# Designing a nanobody against SufE

The target is the Fe-S metabolism protein SufE from Pseudomonadota.

Target sequence: MTEMDNQEEIIETFDLFDDWLQKYQYIIDLGKELPELDKKYKVDKNLLAGCQSQVWLIHEYKDGLLHFYANSDAAIVSGLIALVMTIYSGQTPQYIVETEPDFIELIGLSSHLSQTRSNGLNAMIEKIQSIAQVHLD

Starting nanobody, numbered sequentially along the chain: QVQLVESGGGLVQPGGSLRLSCAASRSLLDVEAAGWYRQAPGKERESVASHFSSGVTNYADSVKGRFTISRDNAKNTVYLQMNSLKPEDTAVYYCTTLHRGETRPSWGQGTQVTVSS

The predicted pose of the binder on its target:
């Protein structure tokens, strides 16, 4: 039985929206579900470079899976983080390295995001994939 | 709690022009997106023009080439220049913005545009 990939589910959900406001609202609502990162992790060593908004990222490797936790001070950015976590968090290092972020183009938001936000989103995914690469022998 | 106040609506002849203004109570430098929507009686609200933080603008097919969205950051004002107006442009026009940190878009109260044949 083939299960639908989380990335495929995201793309199908965004196909239901006709309007940028609906898409932005959905993303912001996903960001509201993002667990609050403990304040002790909101320090400079956990900041992602290249983000206009402050984004903190930590990870944990347990039972063969990588788990990522991140927060931001901007509502739309928190929603974008939630999308990234849905795809990449709780997955094997092999899956993470092999999974291209096709959703960025396919949900129709790449042209609406500033260059700085696009760079930050790509930087987060690259960081996640580099962390996963370390766990592959 | 961003306040948006639209102005510039009114009655105009077909082929005429109007410029709508939307004064925001908070800096447009914080904006993720701004836009104009319209709603005619008995119809659903529809997107007319949008301006994104990327600098990209989008327009409904029915208004392309006739309407232009712009903004003046010094005045915290979003504009909609409407040229070559048609009777089907008759609607209440609403300004909306999504500012950084807001979890819902802000909406104005609307301004009536009437294009009489």

All structures and outcomes here are computed from predicted models of the interface, not measured.

## 1. Positions 52 and 58

What happens when the binder's CDR2 takes F to N at position 52 and N to Y at position 58? F52 rests against the target's W20 and H112, and N58 hydrogen-bonds to H112.

The variant is far less likely to bind, by the model, and the starting design remains the parent sequence. No reliable bound arrangement emerges. Losing an aromatic surface and crowding H112 are both plausible causes, but their effects cannot be separated.

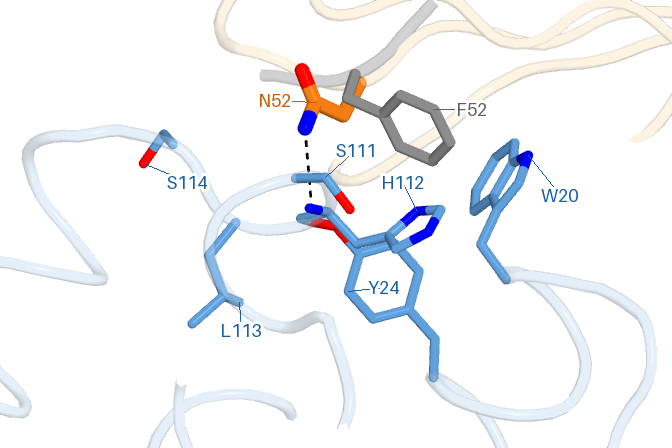
F to N at binder position 52, near target W20, Y24 and H112, with the old side chain gray, the new one orange and target residues blue. These views use one predicted model apiece and draw its polar contacts as dashes; a bond that most other predictions lack is treated as absent in the text.

## 2. Position 56

How does V to P at position 56 fare? This CDR2 valine only grazes the target's S111.

The replacement is computed to be strongly unfavorable and is dropped. The model cannot place this binder with confidence. Proline restricts the backbone and lacks an amide hydrogen, so it may distort the loop that faces the target's S111 and H112.

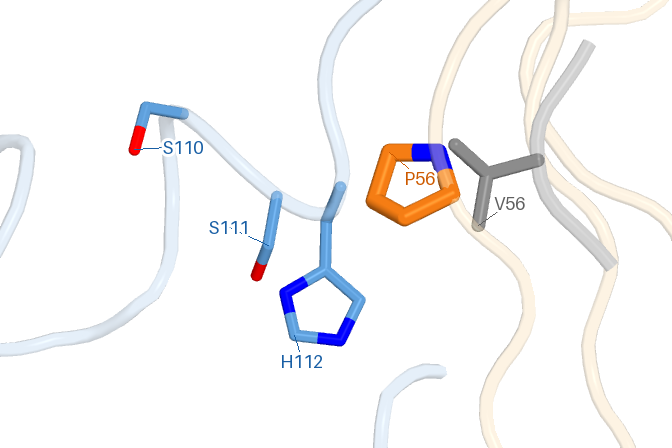
V to P at binder position 56, beside target S110, S111 and H112.

## 3. Position 105

What does P to F at position 105 do? The proline, in CDR3, lies against the target's L21.

This variant is a better predicted binder and becomes the parent sequence. F105 keeps L21 and also reaches Y24 and Q25 on the same target helix. Elsewhere, binder S47 meets target D19, and binder S50 and F52 meet L21, while binder A33 and S50 lose their contacts with W20. The broad ring probably covers this largely nonpolar helix face better than proline can.

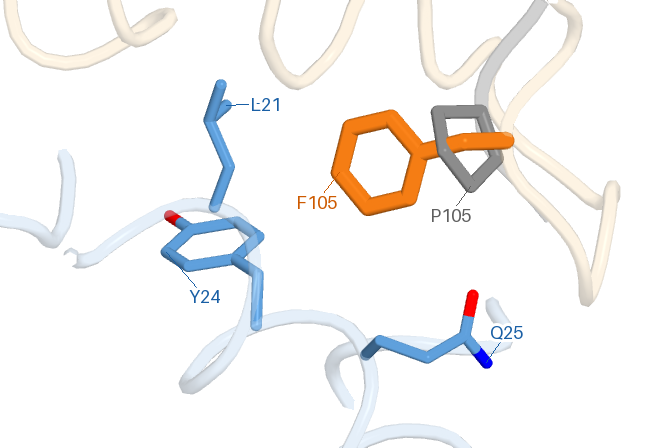
P to F at binder position 105, with target L21, Y24 and Q25.

## 4. Positions 54 and 105

What follows from S to M at position 54 together with F to W at position 105? Binder S54 hydrogen-bonds to the backbone of target S111 and touches H112 and L113. F105 covers the target's L21, Y24 and Q25.

The result is a much poorer predicted binder, so the parent sequence stays. The binder sits differently: M54 touches target I76, L113 and R117 and makes a backbone hydrogen bond with S114, while W105 retains only L21. Binder V56 and W107 gain contacts, but S50 and F52 leave L21, and E32 loses its salt bridge to target R117. Either larger side chain could be pushing the binder out of position.

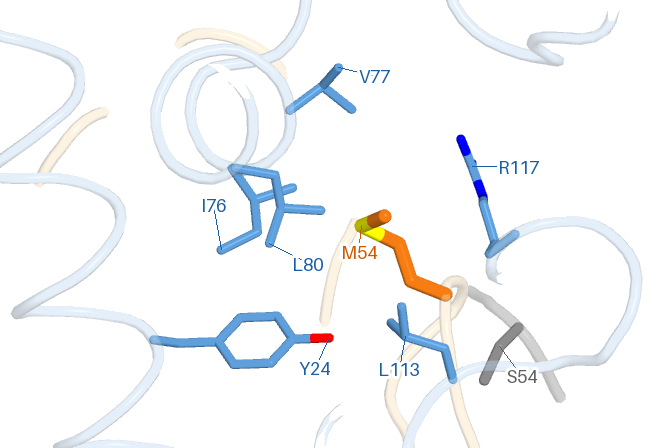
S to M at binder position 54, with the old binder laid onto the new pose, near target I76, L113 and R117.

## 5. Positions 34 and 100

How does the binder respond to A to M at position 34 and R to E at position 100? A34, in CDR1, just brushes the target's L21. R100, in CDR3, sits near the target's R117, which is also positive.

By the model, this variant is more likely to bind, and both replacements pass into the parent sequence. M34 still only brushes L21, E100 makes no lasting target contact, and binder L98 gains contact with target Y24. Relief of charge repulsion is a reasonable explanation, though methionine may also contribute, and neither replacement is tested alone.

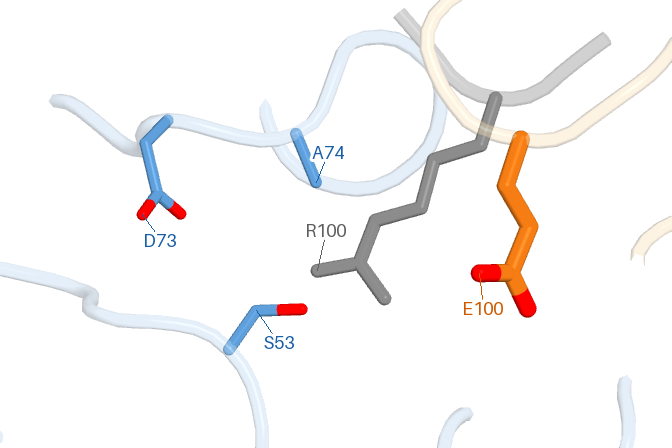
R to E at binder position 100, with target S53, D73 and A74.

## 6. Position 58

What is the effect of N to R at position 58? The binder's asparagine forms a hydrogen bond with target H112.

Binding becomes far less likely, by the model, and N58 is kept. R58 also hydrogen-bonds to H112, so the contacts do not explain the drop. A long, charged side chain may suit this site less well than a compact, neutral one.

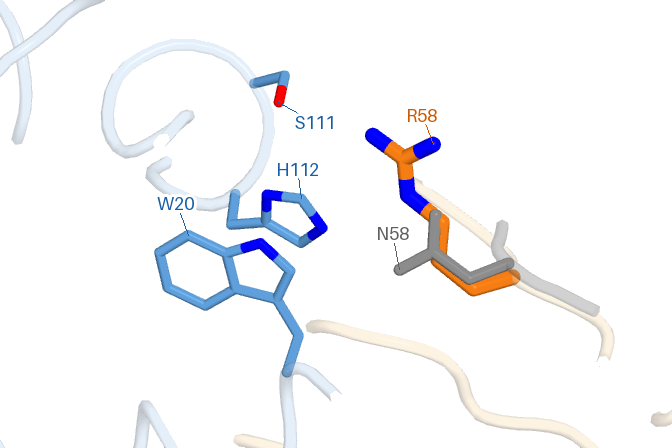
N to R at binder position 58, near target W20, S111 and H112.

## 7. Position 56

What comes of V to F at position 56? In the current parent sequence, the valine nestles against the target's S111 and H112.

The variant is a poorer predicted binder and is set aside. F56 touches the same two residues, so its extra bulk finds no new partner. Valine's compact, branched shape may simply fit this part of CDR2 better.

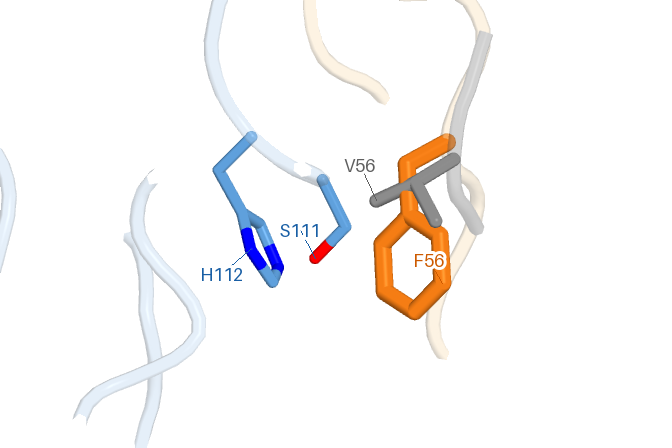
V to F at binder position 56, against target S111 and H112.

## 8. Position 105

How does F to H at position 105 compare? F105 lies across the target's L21, Y24 and Q25, and its backbone hydrogen-bonds to Q25.

The replacement is computed to be unfavorable, so phenylalanine stays. H105 preserves the contacts with L21 and Q25, including the hydrogen bond, but both it and binder L98 lose touch with Y24. The smaller, more polar ring probably covers the hydrophobic patch less well.

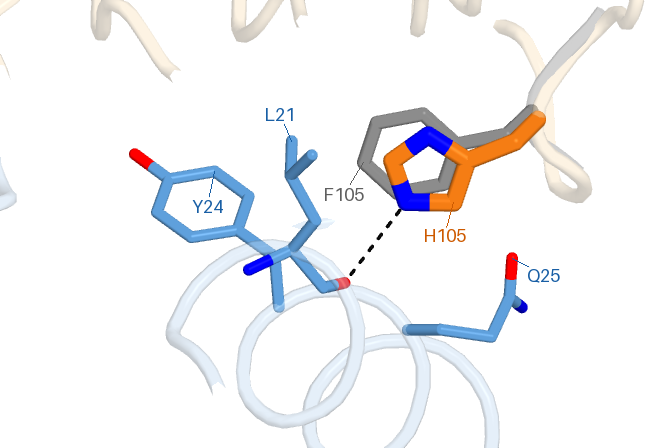
F to H at binder position 105, with target L21, Y24 and Q25.

## 9. Position 32

What happens with E to R at position 32? This CDR1 glutamate forms a salt bridge with the target's R117.

The model makes this variant far less likely to bind, and it is not carried forward. R32 places a positive charge beside R117. Turning an attraction into a repulsion is the likely cause.

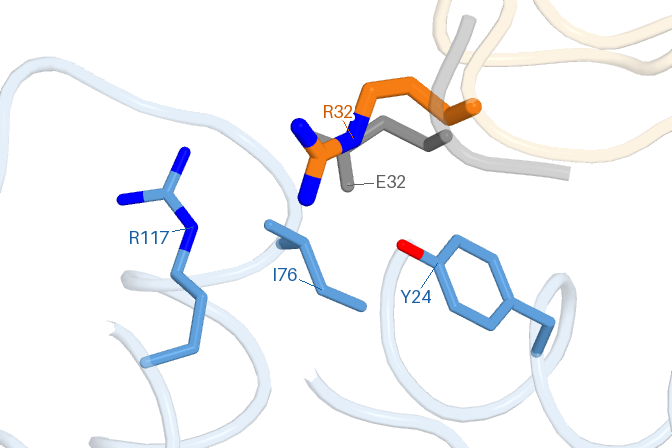
E to R at binder position 32, near target Y24, I76 and R117.

## 10. Position 29

What does L to S at position 29 do? This CDR1 leucine has no consistent contact with the target.

Predicted binding is essentially unchanged, and the parent sequence keeps its leucine. S29 also stays clear of the target, which probably explains why a smaller, polar side chain matters so little here.

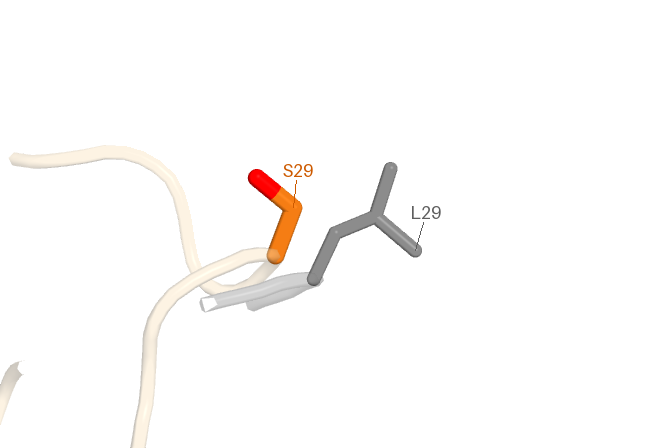
L to S at binder position 29, with no target residue close enough to be drawn.

## 11. Position 105

How does F to T at position 105 turn out? The binder's phenylalanine contacts target L21, Y24 and Q25, with a backbone hydrogen bond to Q25.

This is a poorer predicted binder, and F105 remains. T105 holds the hydrogen bond but packs only against L21. Threonine seems too short to span the helix face. Like proline, tryptophan and histidine at this position, it misses Y24.

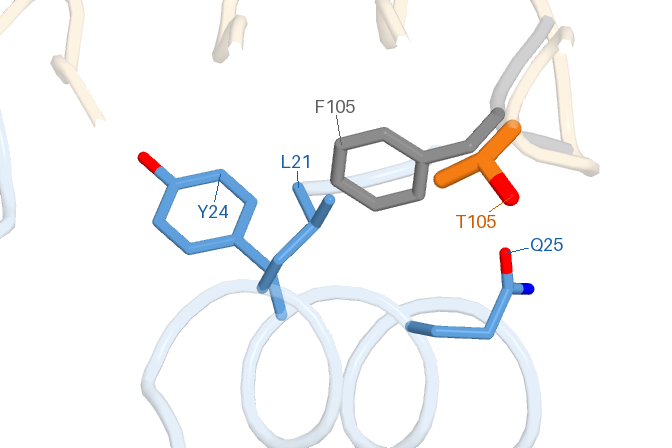
F to T at binder position 105, with target L21, Y24 and Q25.

## 12. Positions 50 and 52

What results from S to G at position 50 with F to Y at position 52? In CDR2, S50 touches the target's L21, while F52 sits among W20, L21, Y24 and H112.

The pair is computed to be strongly unfavorable and is discarded. Y52 keeps all four partners, but G50 has no stable target contact. Binder V56 comes away from target S111 and H112, while binder A33 gains Y24. Glycine may loosen CDR2, or tyrosine's hydroxyl may fit poorly in a tight site; this variant cannot distinguish the two.

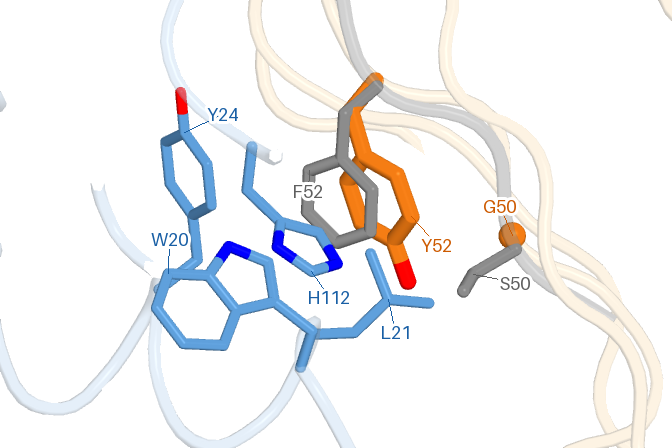
F to Y at binder position 52 and S to G at position 50, with target W20, L21, Y24 and H112.

## 13. Position 96

What is the outcome of T to F at position 96? This threonine, at the base of CDR3, makes only glancing contact with the target's L21.

The variant is a much poorer predicted binder, leaving the parent sequence as it is. F96 and binder W107 both settle against L21. However, binder S50 loses L21, V56 loses H112, and F105 loses its backbone hydrogen bond to Q25. The added ring may crowd an already occupied patch and displace its neighbors.

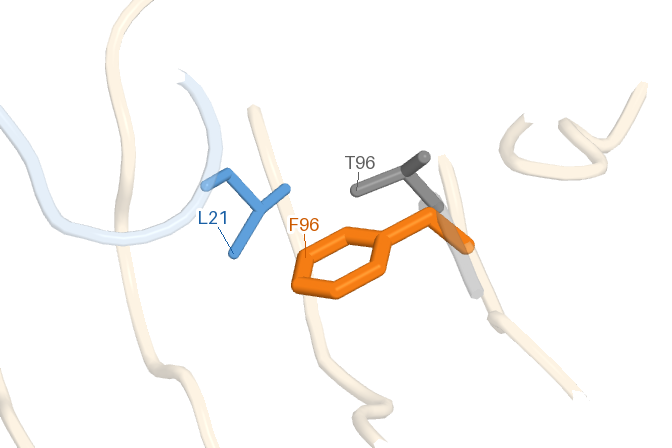
T to F at binder position 96, beside target L21.

## 14. Position 102

How does E to Y at position 102 fare? This CDR3 glutamate skims the target's I28 and A75.

The replacement is computed to be about neutral and is not adopted. Y102 only skims A75. The position appears too peripheral for either the charge or the ring to count for much.

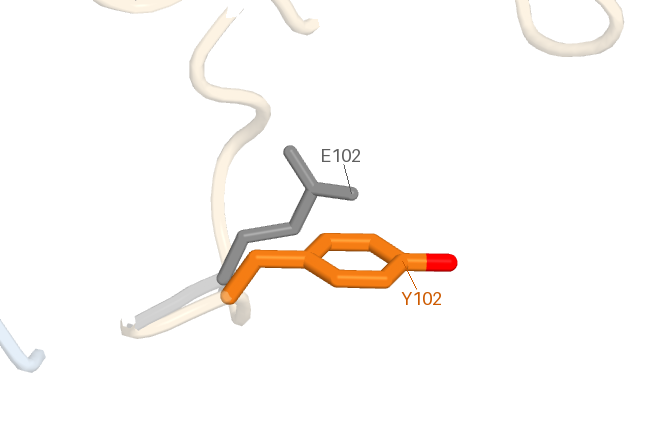
E to Y at binder position 102, with no target residue close enough to be drawn.

## 15. Positions 53 and 56

What happens with S to H at position 53 and V to N at position 56? In CDR2, the binder's S53 lightly touches target S114, and V56 rests on target S111 and H112.

This variant is less likely to bind, by the model, and neither replacement is kept. H53 remains in slight contact with S114. N56 still touches H112 and hydrogen-bonds to both the backbone and side chain of S111. These bonds may not repay the cost of taking polar groups out of water, though H53 could also be responsible.

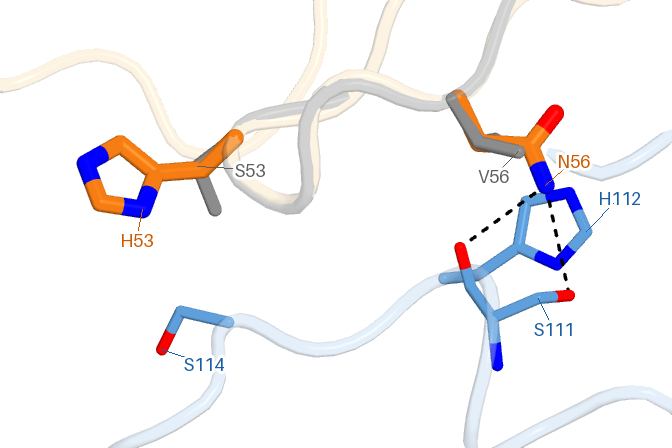
V to N at binder position 56 and S to H at position 53, with target S111, H112 and S114.

## The resulting design

The best design comes from variant 5 and carries A to M at position 34, R to E at position 100 and P to F at position 105. It is a far better predicted binder than the start, with moderate confidence in its modelled interface.

Final sequence: QVQLVESGGGLVQPGGSLRLSCAASRSLLDVEAMGWYRQAPGKERESVASHFSSGVTNYADSVKGRFTISRDNAKNTVYLQMNSLKPEDTAVYYCTTLHEGETRFSWGQGTQVTVSS

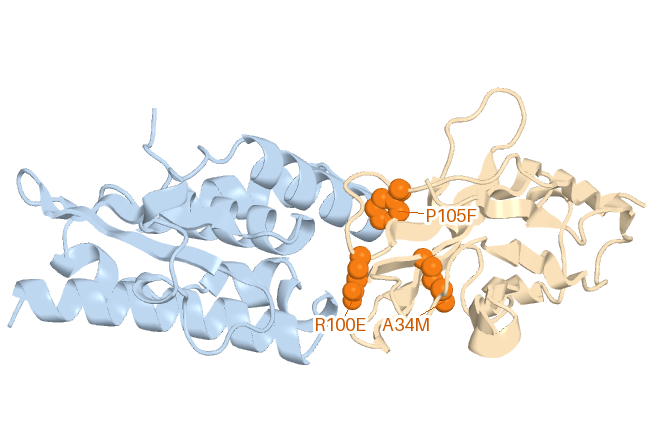
The whole final complex, with the target pale blue, the binder pale orange and the side chains that differ from the start as orange spheres.

## What does SufE want from a binder?

The predictions favor nonpolar coverage of the target helix bearing W20, L21, Y24 and I28. Binder F52, L98 and F105 supply it, and phenylalanine is the best residue tried at position 105. The backbones of binder T103 and F105 hydrogen-bond to target Q25, while framework Y37 and S47 meet target D19.

Around target S111 and H112, the predictions favor the compact CDR2 residues already present: hydrogen-bonding S54 and N58, and nonpolar V56. Near target R117, they favor an acidic residue at binder position 32 and possibly the absence of positive charge at position 100.

They disfavor arginine at binder positions 32 and 58, proline or phenylalanine at 56, a bulky ring at 96, and smaller polar residues at 105. Positions 29 and 102 tolerate the replacements tried, with no clear predicted gain.